User: The target is an acetyltransferase from Bacteroidales, and the binder is a 94-residue minibinder.

Target: MIRSAKKREYSTLSQLWLRVSIHAHHFIPTKYWTDNVHDMEILYLPQADNWIYTKKNKIYGFISICDGYIAALFVDIPYQRHGIGKALLDFVKDKYTVNLTLNVYKENLQAIYFYRKNGFIIKEETTDIQTRHQEYIMMQYCNNNRR

Starting design: NLTPDEILKLKIHEFIDMVENGEDDDDDLDLDDDEFEDSKEFLLDLMDNSPDPGTFKDRLAKAYNNTKNPKLKAFLKKASKFLIRHYMPKSARV

Predicted structure:
């Protein structure tokens, strides 16, 4: 089941974000992520649309979207590669009739593969000013003329 | 080399320039010139009086939640959304 996250759940989402970010982005110091986890809860999640994949009151993953920008797409580590990420992305594609865009670190090969399989193309390569790592800007064009 | 504080200040100024130049496609803001200048001054004052980026972001969130001025609230919301896109850690992972 996919539903909107409740404000009281933002702490749980921020911890999920932290665990998965550290795991997926091992090439970036852990301190960068821990320094930002509070801001996820108090600044970023409140200003985005947050959709959770849940079963029996357990949160397995979430997608955060803001004006066509995918700010976060995370599946908890034990439940990755079970189609949850695609389910969250498909939900957002069906609910929002806009072009979707995101930034992904060039070194995150698994995420790049996932997004390419789901219709995203690389539009630009740039440098993340905060971490100095290379990143791609990827986009999926909306083709929702009918239905 | 830019510090985290200098990067945040750069992004806030980029946001202000974007709004001032009318480059925000969303057009959620309905501010006349005086309302824009008041909102800009509020945001810059908040930034200048904050000793570090974490304190600024805490105060931004509080100002958004507590303000009774709907024009300022919309401006602060747009500033926060700009930070999601241009400052928030890159979080697209599956």
């Amino acid at each position: 089941m996919i539903r909107s996250a409740k404000k009281r759940e933002y702490s749980t989402l921020s911890q999920l974000w932290l665990r998965v970010s550290i795991h997926a982005h091992h090439f970036i110091p852990t301190k960068y992520w821990t320094d930002n986890v509070h801001d996820m809860e108090i600044l970023y999640l409140p200003q985005a649309d947050n959709w959770i994949y849940t079963k029996k009151n357990k949160i397995y993953g979430f997608i955060s979207i803001c004006d066509g920008y995918i700010a976060a797409l995370f599946v908890d580590i034990p439940y990755q590669r079970h189609g949850i990420g695609k389910a969250l992305l498909d939900f957002v594609k069906d609910k929002y009739t806009v072009n979707l865009t995101l930034n992904v670190y060039k070194e995150n090969l698994q995420a790049i593969y996932f997004y390419r399989k789901n219709g995203f193309i690389i539009k630009e390569e740039t440098t993340d000013i905060q971490t100095r790592h290379q990143e791609y800007i990827m986009m999926q064009y909306c083709n929702n003329n009918r239905r | 080399n830019l510090t985290p504080d200098e990067i945040l200040k750069l992004k806030i100024h980029e946001f202000i320039d974007m709004v001032e130049n009318g480059e925000d496609d969303d057009d959620d803001l309905d501010l006349d010139d005086d309302e824009f200048e008041d909102s800009k001054e509020f945001l810059l004052d908040l930034m200048d009086n904050s000793p570090d980026p974490g304190t600024f972001k805490d105060r931004l969130a509080k100002a958004y939640n507590n303000t009774k001025n709907p024009k300022l609230k919309a401006f602060l919301k747009k500033a926060s959304k700009f930070l999601i896109r241009h400052y928030m850690p890159k979080s697209a992972r599956v």

How does the binder sit?

Reply: All structures and outcomes here are computed predictions, untested by experiment. The binder's third and fourth helices lie against a target patch that includes Leu43, Tyr44, Gln47 and Tyr69. Its tail, residues 88 to 94, runs past target Trp17 and along the strand bearing Leu73 and Phe74. In the first helix, binder Ile7 touches target Ile129 and Gln130.

User: The first step changes Arg93 to Gln, in the binder's tail. What happens?

Reply: The edit is expected to reduce affinity sharply. Arg93 rests against target Val20, Ala24 and Phe74, with backbone hydrogen bonds to Leu73 and Phe74. Glutamine is shorter and neutral, and the variant cannot be placed reliably. The starting design remains the incumbent, the best so far.

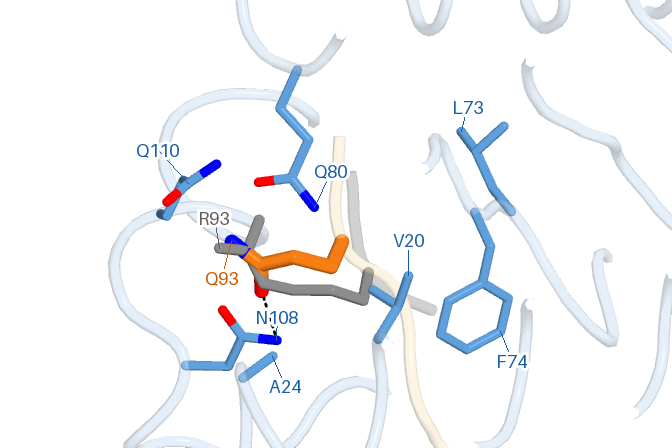
Binder Arg93 to Gln, with the old side chain gray, the new one orange, and target residues including Val20, Ala24 and Phe74 blue. Throughout, dashed lines are the polar contacts of just the one model drawn; the text counts only contacts that most of the models share.

User: What about Lys90 to Arg, also in the tail?

Reply: This is a better predicted binder and becomes the incumbent. Arginine keeps lysine's contacts with target Asn103 and Tyr105 and its salt bridge to Glu135, but loses the bridge to Asp128. Elsewhere, binder Lys77 gains a hydrogen bond to target Gln47. Arginine's flat, charged end may suit the tyrosine ring, though the contacts leave the cause uncertain.

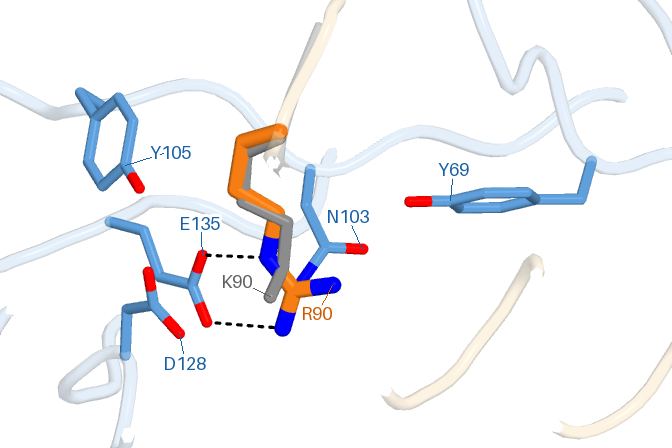
Binder Lys90 to Arg, with target Asn103, Tyr105, Asp128 and Glu135.

User: And Arg85 to Lys, in the binder's fourth helix?

Reply: Predicted affinity is about the same, so the incumbent stays. Both side chains lean on target Tyr69, which seems to accept either long, positive residue.

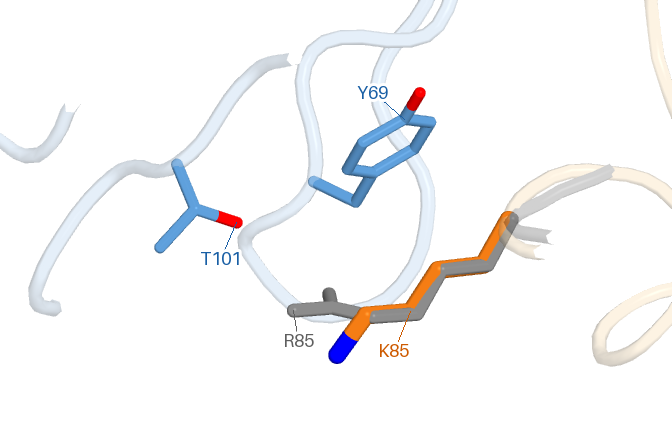
Binder Arg85 to Lys, beside target Tyr69 and Thr101.

User: How does Met88 to Pro fare, where the tail begins?

Reply: It is far inferior by the score and is dropped. Methionine's contacts with target Met40, Tyr44 and Ala71 give way to a backbone hydrogen bond to Gln130. Despite some gains nearby, binder Pro89 loses target Trp33, and binder Ser91 loses its hydrogen bond to target Trp17. Proline's constrained backbone may bend the tail out of position.

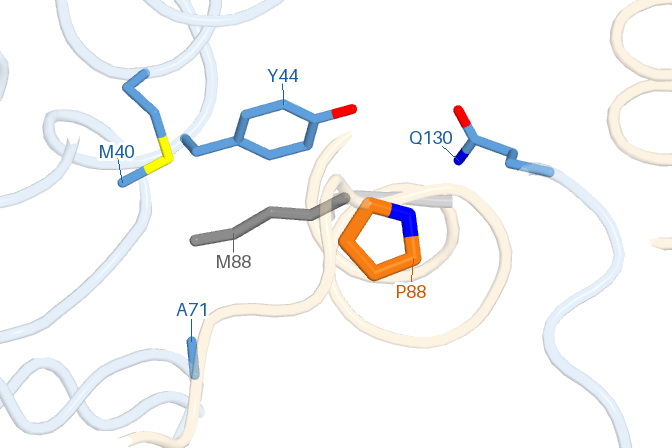
Binder Met88 to Pro, with target Met40, Tyr44, Ala71 and Gln130.

User: What does Pro89 to His do, one residue along?

Reply: It makes a much poorer predicted binder. Proline nestles among target Trp17, Tyr32, Trp33 and Asn36, whereas the histidine variant has no dependable placement. This aromatic pocket probably favors a compact, nonpolar ring over a larger, polar one, and Pro89 stays.

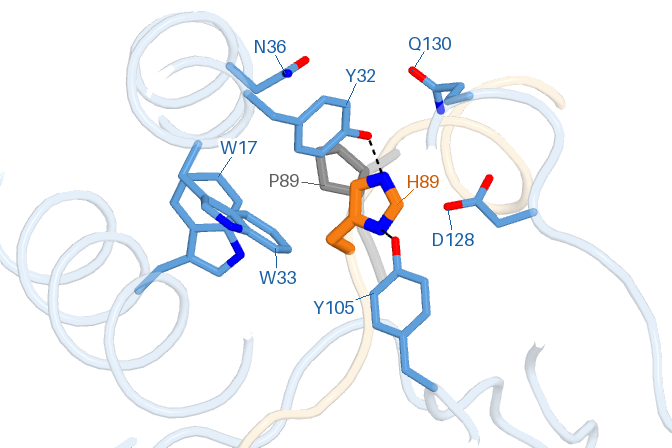
Binder Pro89 to His, among target Trp17, Tyr32, Trp33 and Asn36.

User: In the binder's third helix, what comes of Leu60 to Val?

Reply: Expected affinity falls steeply, so leucine is retained. Leu60 meets target Leu43, and with valine the complex becomes uncertain. Valine has less reach and is less suited to helices, either of which could matter.

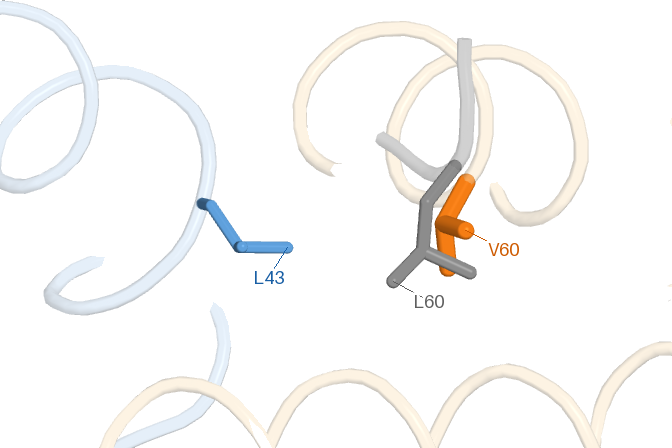
Binder Leu60 to Val beside target Leu43, with the variant overlaid on the earlier design's pose.

User: And Lys57 to Leu, in the same helix?

Reply: By the score it is about level with the incumbent, which stands. Leucine still touches target Asp39 and Leu43 but cannot form lysine's salt bridge to Asp39. Binder Arg93 also loses hydrogen bonds to target Phe74 and Gln80. The salt bridge appears dispensable when the packing remains.

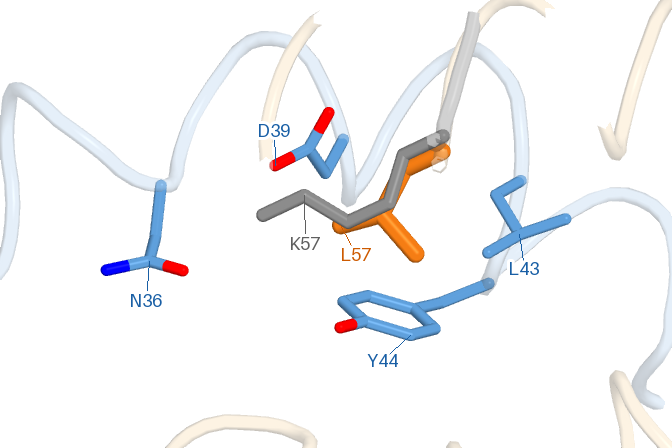
Binder Lys57 to Leu, near target Asp39 and Leu43.

User: Back in the tail, what about Arg93 to Asp?

Reply: A large loss of affinity is predicted, and the edit is discarded. In the incumbent, Arg93 adds hydrogen bonds with target Gln80 and Gln110 to its packing and strand pairing. Aspartate yields no trustworthy arrangement. Since neutral glutamine also fares badly, the likely problem is losing arginine's reach or positive charge.

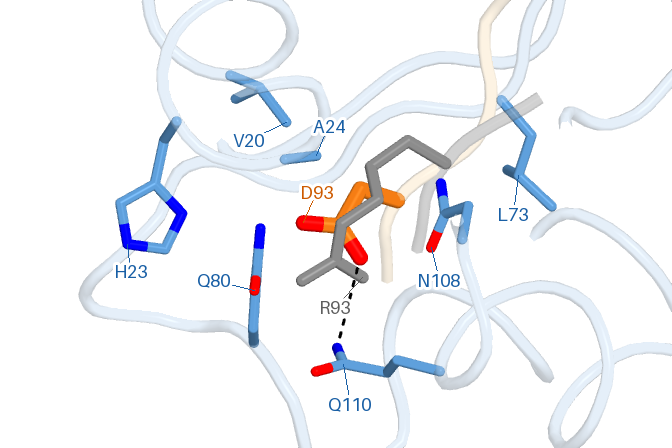
Binder Arg93 to Asp, with target Val20, Ala24, Gln80 and Gln110.

User: The next step is Ile84 to Gln, in the fourth helix. How does it compare?

Reply: The variant is a far poorer predicted binder and is set aside. Isoleucine fits among target Tyr44, Gln47, Cys66 and Tyr69, while with glutamine the binder's position is unresolved. Burying a polar amide between those tyrosines is plausibly costly.

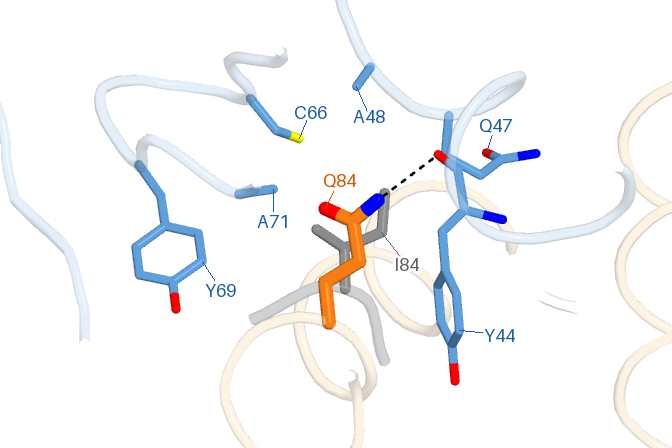
Binder Ile84 to Gln, among target Tyr44, Gln47, Cys66 and Tyr69.

User: What follows from Ser91 to Leu, midway along the tail?

Reply: It is expected to reduce affinity greatly, so serine stays. Ser91 hydrogen-bonds to target Trp17, pairs with the Leu73 backbone, and touches Ala72 and Phe74. Leucine contacts target Ala71, Ala72 and Phe74 but makes neither bond. Binder Leu60, Ala61 and Tyr64 also lose their contacts, suggesting that the extra bulk displaces the third helix.

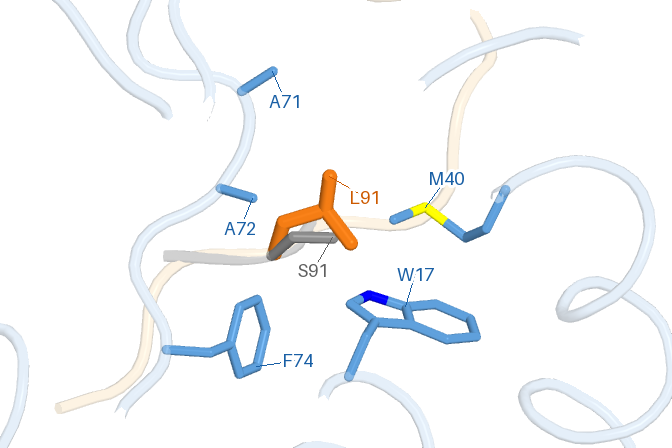
Binder Ser91 to Leu, with target Trp17, Ala71, Ala72 and Phe74.

User: And Ser80 to Ile, in the fourth helix?

Reply: This edit is expected to enhance affinity. Serine touches only target Gln47, while isoleucine also reaches Leu43, probably extending the nonpolar patch that binder Leu60 helps form. The new incumbent carries both Ile80 and Arg90.

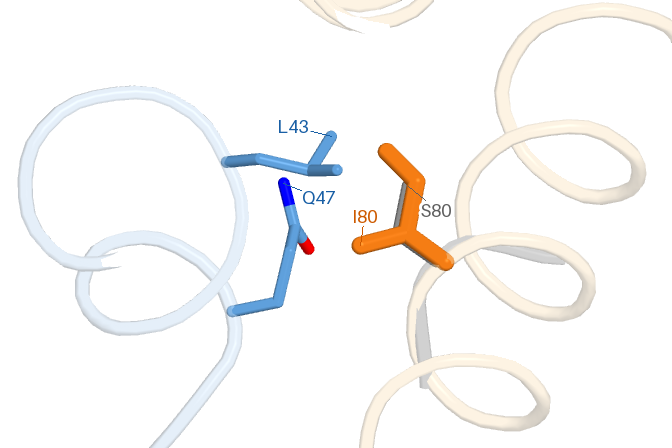
Binder Ser80 to Ile, beside target Leu43 and Gln47.

User: What does Met88 to Ala do on that design?

Reply: It leaves predicted affinity roughly unchanged and is not adopted. Alanine keeps target Tyr44 but gives up Met40 and Ala71, and binder Arg93 loses target Val20. Methionine's bulk thus seems unnecessary, which supports a backbone explanation for the earlier proline result.

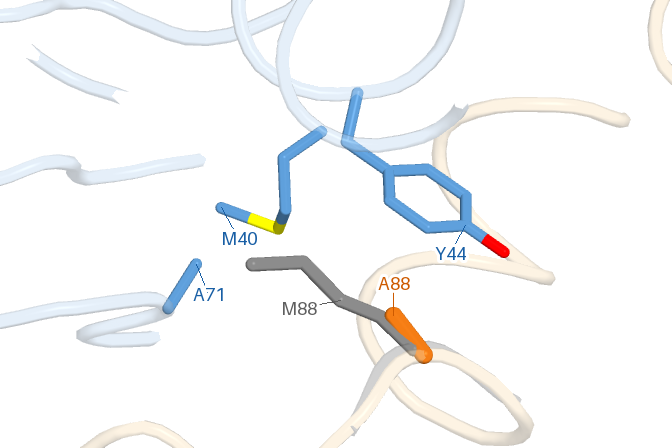
Binder Met88 to Ala, with target Met40, Tyr44 and Ala71.

User: How does Arg85 to Lys fare now that binder Ile80 is present?

Reply: Again the two are comparable by the score. Lysine takes over the contact with target Tyr69, and the incumbent keeps arginine.

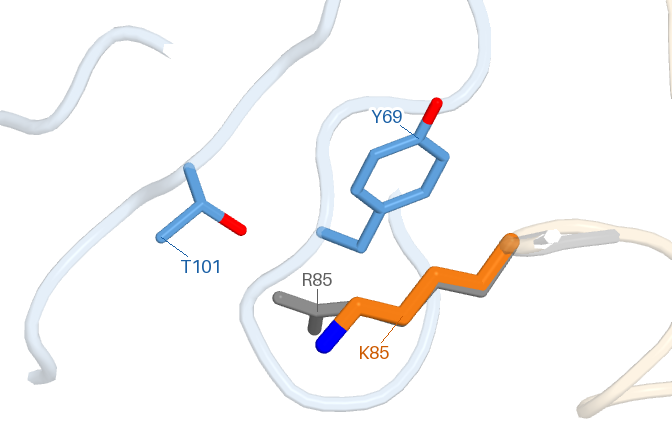
Binder Arg85 to Lys, with target Tyr69 and Thr101.

User: What about Leu83 to Tyr, in that same helix?

Reply: The result is markedly inferior by the score, and leucine remains. Leu83 only grazes target Tyr44, yet the tyrosine variant has no reliable binding position. The interface contacts don't explain this, although the larger ring might disturb the binder's own packing.

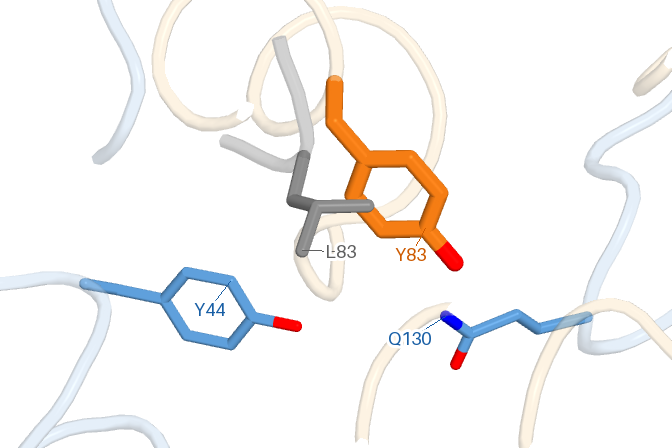
Binder Leu83 to Tyr, near target Tyr44 and Gln130.

User: And Ala92 to Val, in the tail?

Reply: It is a similar predicted binder, so the incumbent holds. Alanine touches target Leu102 and Tyr115, whereas valine meets His25. Binder Arg93 shifts its packing from target Val20, Ala24 and Phe74 to Leu73 and Phe114, and binder Val94 picks up target Ala24. The tail's tip seems able to trade one set of contacts for another.

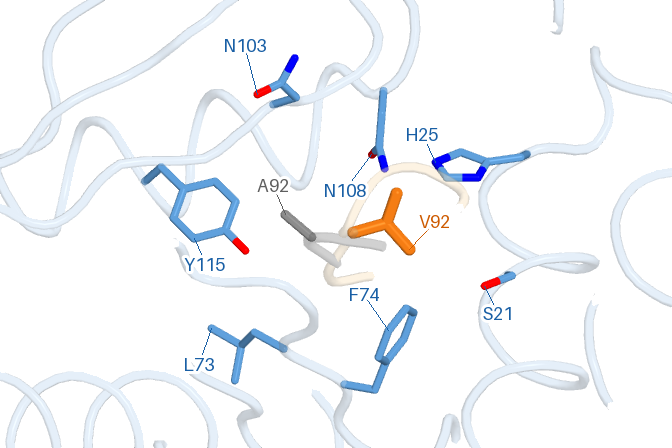
Binder Ala92 to Val, with target His25, Leu73, Phe74 and Tyr115.

User: Which design is best overall?

Reply: The one combining Lys90 to Arg and Ser80 to Ile, a far better predicted binder than the start.

Final design: NLTPDEILKLKIHEFIDMVENGEDDDDDLDLDDDEFEDSKEFLLDLMDNSPDPGTFKDRLAKAYNNTKNPKLKAFLKKAIKFLIRHYMPRSARV

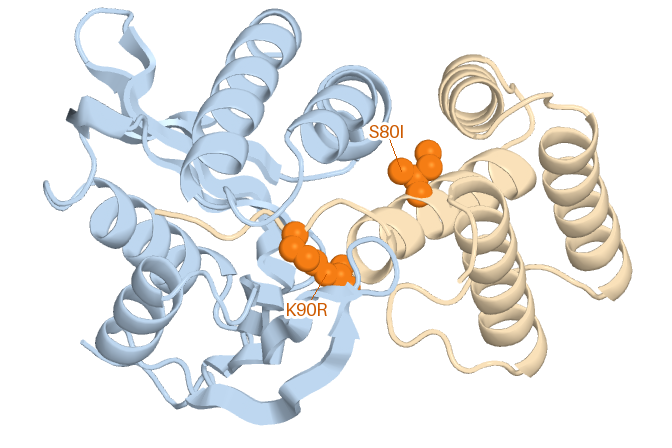
The final complex, with the target pale blue, the binder pale orange, and binder Ile80 and Arg90 as orange spheres.

User: What does this target want from a binder?

Reply: The predictions favor nonpolar helix faces over target Leu43, Tyr44 and Tyr69, with leucine at binder position 60 and isoleucine at 80 and 84. In the binder's tail, they favor proline at 89 for the aromatic pocket, arginine at 90 beside target Tyr105 and Glu135, a small hydrogen-bonding serine at 91, and a long, positive arginine at 93.

There is latitude elsewhere in the binder: leucine at 57, lysine at 85, alanine at 88 and valine at 92 each make little predicted difference. The edits to avoid, on these predictions, are shortening Leu60, making Ile84 polar, putting proline at 88, adding bulk at 83, 89 or 91, and replacing Arg93 with a shorter neutral or acidic residue.